Mutating a nanobody against ribonuclease D

The target is ribonuclease D from Hyphomicrobiales, or possibly a single domain of it. Its site is a patch of helices and loops, approached here by a nanobody.

Target sequence: MRRGVDRDPATLPKLDKPRGNGNTGATVELLKVLLRMTSEKHAVASKVIATVDDLEQIAADDEADVAAMHGWRRELFGESALALKHGKLALAIEKGRVIGTERK

Starting binder: QVQLQESGGGLVQPGGSLRLSCAASGSTYTIDYMGWYRQAPGKQREPVAISHISGFTIYAEPVKGRFTISRDNAQNKVYLQMNSLKPEDTAVYYCWLEYENPRKHSWGQGTQVTVSS

The site includes target H42, V48, W72, R73, E75 and L76 in helices, and A43, V44, D65, A67 and G71 in loops. Residues belong to the binder unless marked as the target's, and numbering runs sequentially along each chain, without an antibody scheme. All structures and binding effects here are computed rather than measured, so they may be mistaken. Each variant is made from the running best, initially the starting binder, and compared with it.

Q: Y33 in CDR1 rests against target W72. What does Y33F do?

A: Predicted affinity rises, and this becomes the running best. The pose shifts, F33 meets target V48 as well as W72, and I58 loses touch with target V44. Shedding the hydroxyl may suit this nonpolar patch.

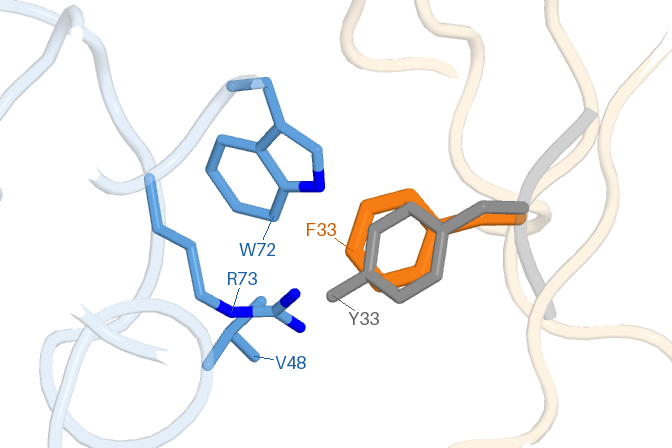
Y33F is shown with the old side chain in gray, the new one in orange, and target V48, W72 and R73 in blue. Throughout, dashed lines are the polar contacts of just the one model drawn; some don't hold up in repeat predictions, and the text doesn't count them.

Q: R103 in CDR3 lies against target A67 and R73, putting like charges close together. How does R103K fare?

A: Predicted affinity is about unchanged, so the running best stands. Lysine loses the packing but remains positive and near target R73, probably leaving the repulsion unresolved.

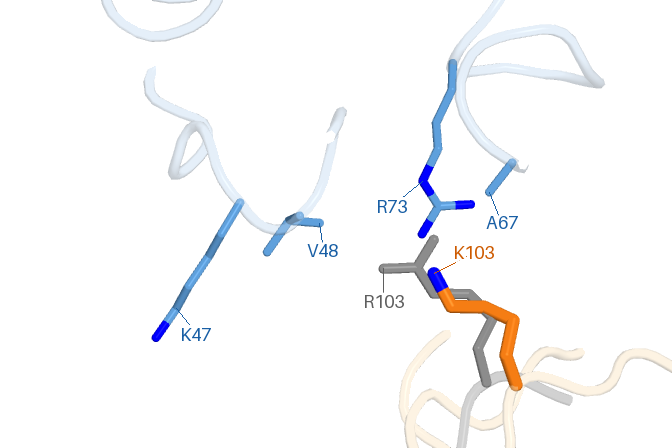
R103K appears beside target K47, V48, A67 and R73.

Q: F33 contacts target V48 and W72, I50 in CDR2 contacts target W72, and E100 in CDR3 grazes target V48. What follows from F33Y+I50F+E100R?

A: Predicted affinity falls sharply, and the variant is discarded. No reliable pose emerges. A ring at position 50 might crowd target W72, but the mutations' effects cannot be separated.

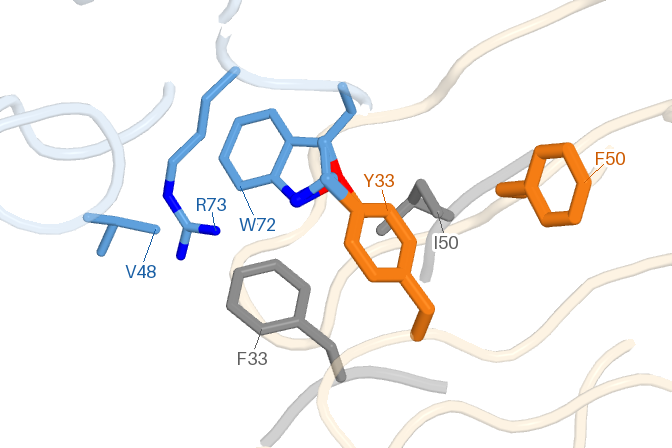
F33Y+I50F is shown with target V48, W72 and R73.

Q: F33 and E100 border target V48, F33 also meets target W72, and R103 touches target A67 and R73. What about F33Y+E100L+R103W?

A: There is a large fall in predicted affinity, and nothing is kept. The binder cannot be placed with confidence. Restoring tyrosine undoes an earlier gain, though the hydrophobic CDR3 replacements may also contribute.

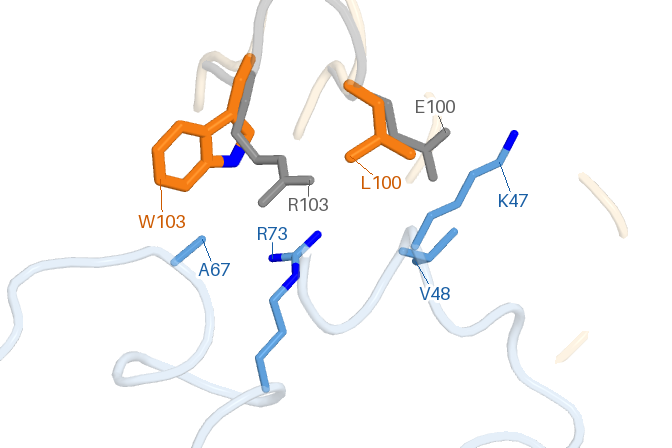
E100L+R103W is overlaid on the earlier pose, near target K47, V48, A67 and R73.

Q: F56 in CDR2 touches target V44, E98 in CDR3 forms a salt bridge with target R73, and E100 brushes target V48. What does F56M+E98F+E100D do?

A: Predicted affinity falls steeply, leaving the running best in place. The pose is uncertain. Phenylalanine cannot form the salt bridge, a plausible cost that this combination does not isolate.

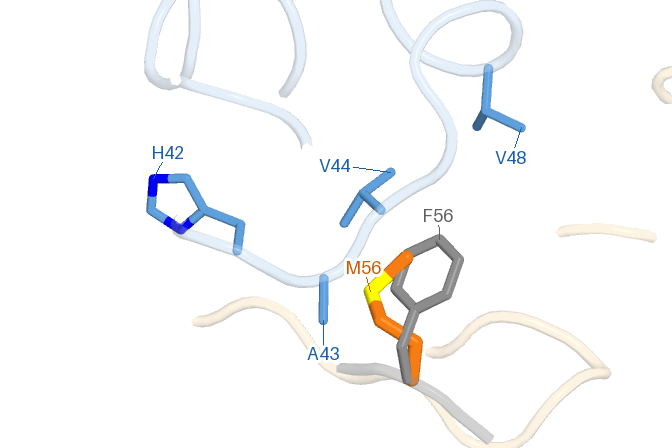
F56M is overlaid on the earlier pose, near target H42, A43, V44 and V48.

Q: W96 in CDR3 sits against target W72. How does W96I compare?

A: Predicted affinity falls, so tryptophan stays. Isoleucine makes no lasting target contact. E98 gains a hydrogen bond to target W72, R103 gains one to the backbone of target V48, and E100 settles against that valine. Apparently these do not make up for the large ring's packing.

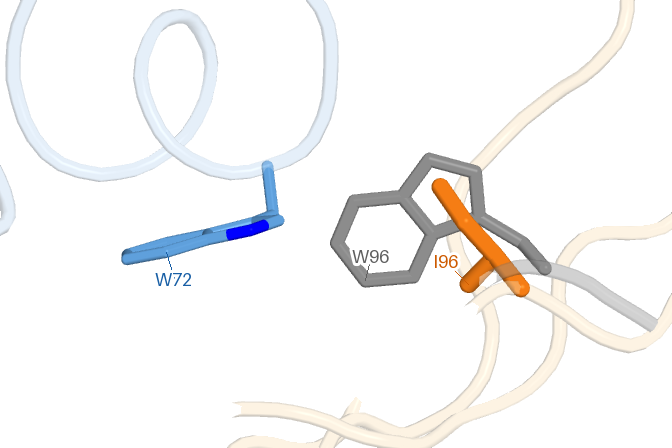
W96I is shown beside target W72.

Q: D32 in CDR1 and S54 in CDR2 have no persistent target contact, while R103 lies against target A67 and the like-charged R73. What comes of D32N+S54D+R103K?

A: Predicted affinity rises, and all three mutations carry forward. None of the new residues steadily touches the target, but P102 now rests on target A67 and R73. CDR3 may have traded repulsion for packing. R103K alone was neutral, however, so no single mutation earns the credit.

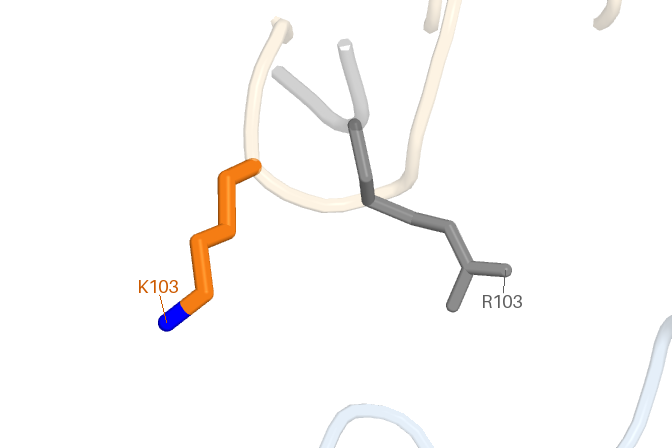
R103K is shown with the old binder overlaid on the new pose.

Q: W96 still contacts target W72. What happens with W96M?

A: Predicted affinity falls a long way, and the mutation is dropped. There is no dependable pose to inspect. Together with W96I, this suggests that hydrophobicity alone cannot replace the broad aromatic surface.

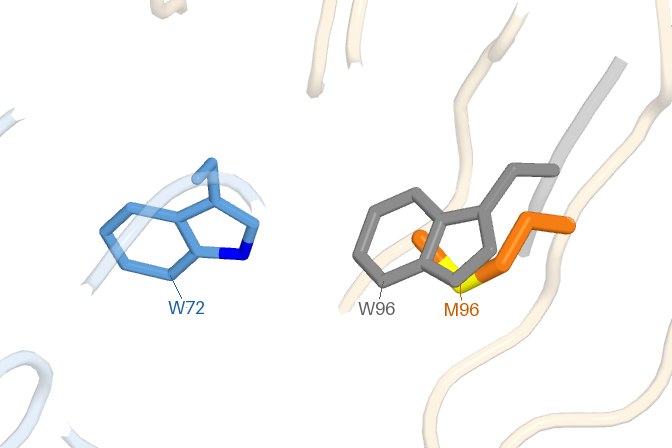
W96M appears next to target W72.

Q: I58 in CDR2 now touches target V44, W72 and L76, W96 meets target W72, and E98 pairs with target R73. How does I58S+W96M+E98W fare?

A: The variant is set aside after a steep fall in predicted affinity. Its placement is unresolved. W96M is already damaging alone, and losing a nonpolar side chain at 58 and the charge at 98 may add to the harm.

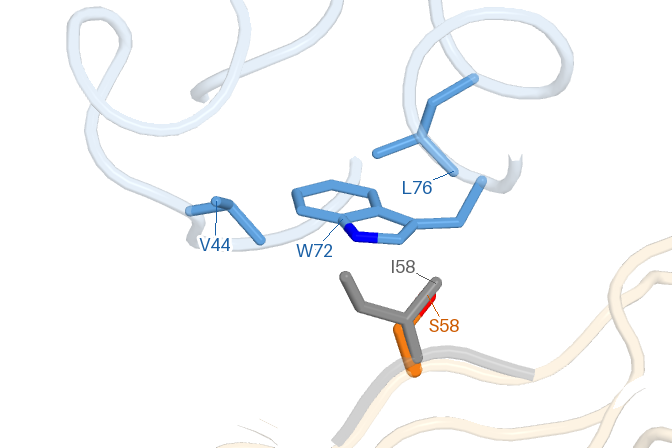
I58S is overlaid on the earlier pose, near target V44, W72 and L76.

Q: I50 lies against target W72. What does I50W do?

A: Predicted affinity falls heavily, so isoleucine remains. No convincing pose is found. Tryptophan is probably too bulky here, which would also fit the earlier variant containing I50F.

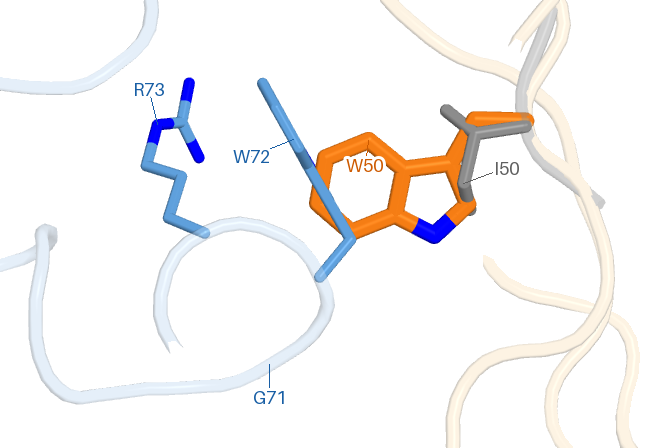
I50W is overlaid on the earlier pose, near target G71, W72 and R73.

Q: F56 leans on target V44. What is the effect of F56L?

A: Predicted affinity falls, and phenylalanine is retained. Leucine still reaches target V44, so the contacts do not explain the loss. Its shorter, branched shape may cover the surface less well.

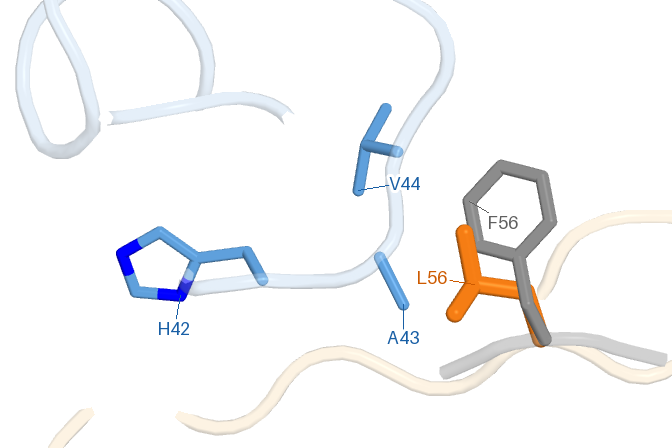
F56L is shown with target H42, A43 and V44.

Q: K104 in CDR3 has no stable contact with the target. What about K104D?

A: Predicted affinity rises, giving a new running best. Aspartate makes no stable contact either, leaving the gain unexplained by direct interactions. Reversing the charge might alter loop shape or longer-range electrostatics.

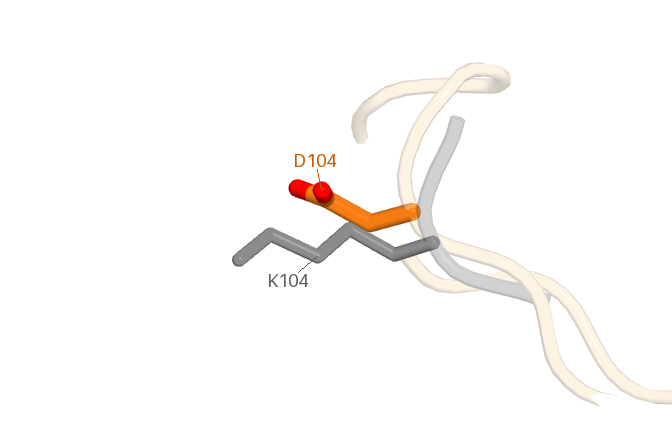
K104D is shown with no target residue near enough to draw.

Q: F33 touches target V48 and W72, E98 pairs with target R73, and P102 in CDR3 rests on target A67 and R73. What follows from F33I+E98T+P102I?

A: A large fall in predicted affinity rules the variant out, and its pose is unreliable. Losing the salt bridge or proline's restraint on the loop could matter, as could the change at 33.

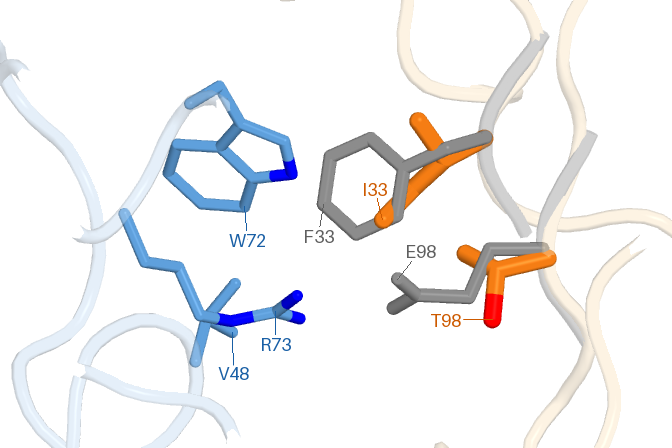
F33I+E98T is overlaid on the earlier pose, near target V48, W72 and R73.

Q: F56 contacts target V44. How does F56M do alone?

A: Predicted affinity holds about level, and the running best keeps F56. Methionine preserves the contact, perhaps following the surface better than branched leucine. This hints that the earlier loss with F56M+E98F+E100D involves its CDR3 mutations, though the background differs.

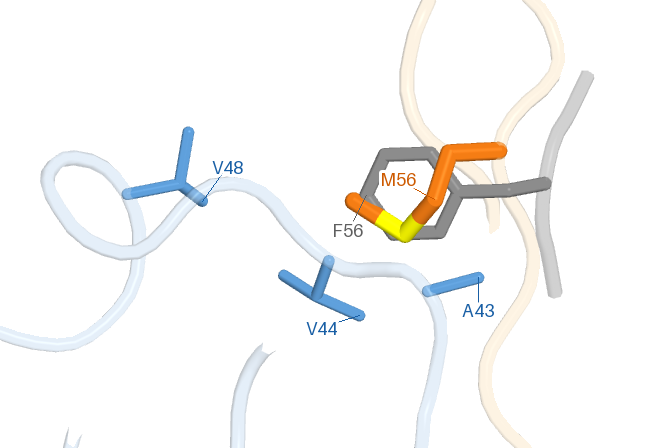
F56M appears beside target A43, V44 and V48.

Q: I58 reaches target V44, W72 and L76. What does I58V do?

A: Predicted affinity falls, and valine is not adopted. It keeps only the contact with target L76, while P102 comes away from target A67 and R73. Valine seems too short to span this hydrophobic patch.

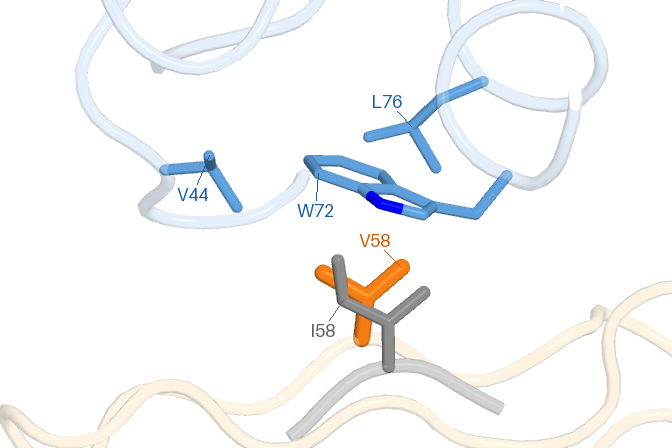
I58V is shown with target V44, W72 and L76.

Q: F33 meets target V48 and W72, F56 meets target V44, and I58 meets target V44, W72 and L76. How does F33R+F56W+I58L compare?

A: Predicted affinity falls sharply, so the running best is unchanged. No trustworthy pose results. A charge beside nonpolar residues at 33, or extra bulk at 56, might be responsible, but neither is tested alone.

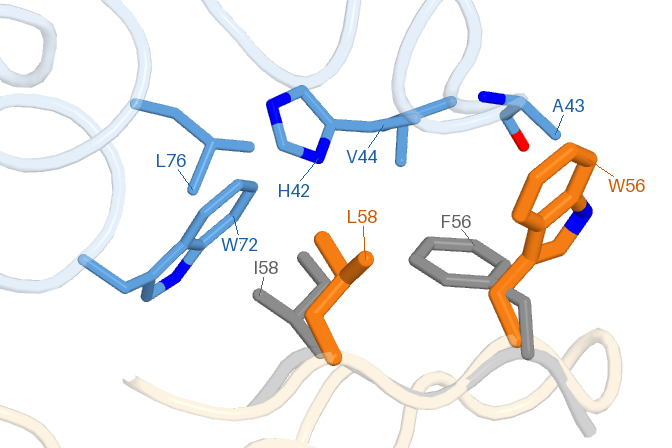
F56W+I58L is overlaid on the earlier pose, near target H42, A43, V44, W72 and L76.

Q: F33 meets target V48 and W72, I58 meets target V44, W72 and L76, and H105 in CDR3 has no regular target contact. How does F33G+I58L+H105Q compare?

A: Predicted affinity rises, and all three mutations join the running best. The pose shifts. G33 and Q105 make no lasting contact, while L58 touches target W72 and L76. H52 in CDR2 now reaches target V48, and F56 adds target V48 and W72. Removing the ring at 33 may let CDR2 take over that surface, although the gain belongs to the combination.

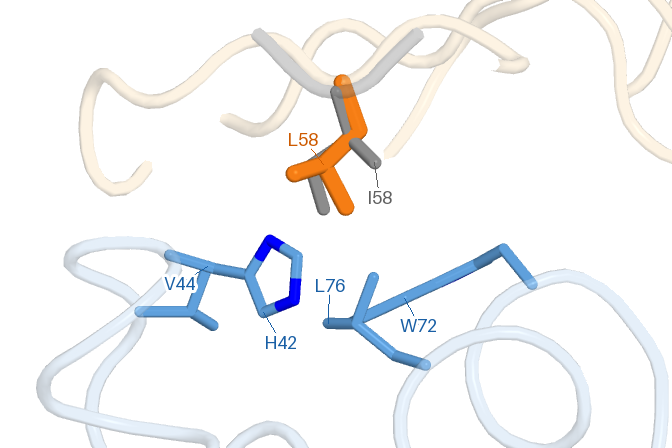
I58L appears with target H42, V44, W72 and L76.

Q: T28 in CDR1 makes no sustained target contact. What happens with T28S?

A: Predicted affinity stays about the same, and T28 is kept. Serine does not engage the target either, so the missing methyl group probably matters little.

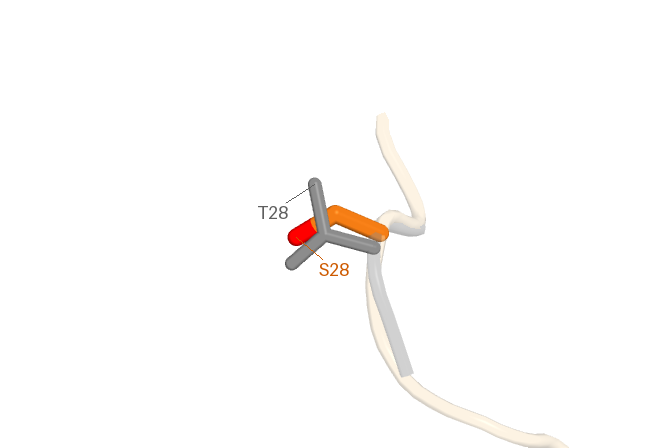
T28S is shown with no target residue close enough to draw.

Q: Y29 in CDR1 has no consistent partner on the target. What does Y29R do?

A: There is little change in predicted affinity, so Y29 stays. Arginine finds no steady partner, suggesting that this position lies outside the interface.

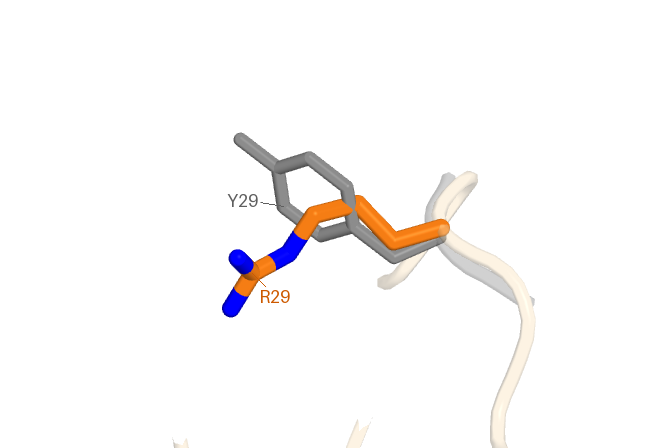
Y29R is shown with no target residue within drawing range.

The best design overall is D32N+Y33G+S54D+I58L+R103K+K104D+H105Q relative to the start. Its predicted affinity is far higher than the starting binder's, and its interface is modelled with confidence.

Final binder: QVQLQESGGGLVQPGGSLRLSCAASGSTYTINGMGWYRQAPGKQREPVAISHIDGFTLYAEPVKGRFTISRDNAQNKVYLQMNSLKPEDTAVYYCWLEYENPKDQSWGQGTQVTVSS

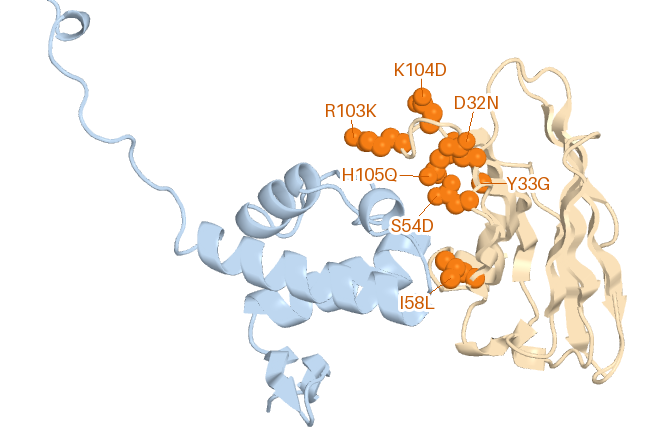
The final complex shows the target in pale blue, the binder in pale orange, and side chains that differ from the start as orange spheres.

The predictions favor a binder that surrounds target W72 with nonpolar side chains, here P47, I50, F56, L58 and W96. In the framework, P47 also meets target E75, while Y37 rests on target G71 and hydrogen bonds to the backbone of target W72; neither position was varied. Position 96 does best with tryptophan, and 50 with the moderate bulk of isoleucine. Position 58 suits isoleucine or, in the final combination, leucine, both long enough to reach target W72 and L76. At 56, phenylalanine or methionine serves against target V44. Position 33 needs no ring in the final pose, where H52 and F56 cover target V48.

Around this core, the predictions favor an acidic residue at 98 paired with target R73, and proline at 102 against target A67 and R73, though neither was mutated alone. In the final model, K103 touches target A67 and forms a salt bridge with target D65 and a hydrogen bond to its backbone. Aspartate is preferred to lysine at 104 despite making no steady contact. The predictions argue against replacing the ring at 96, tryptophan at 50, leucine at 56 and shorter side chains at 58, and more tentatively against losing the charge at 98 or holding a positive charge beside target R73.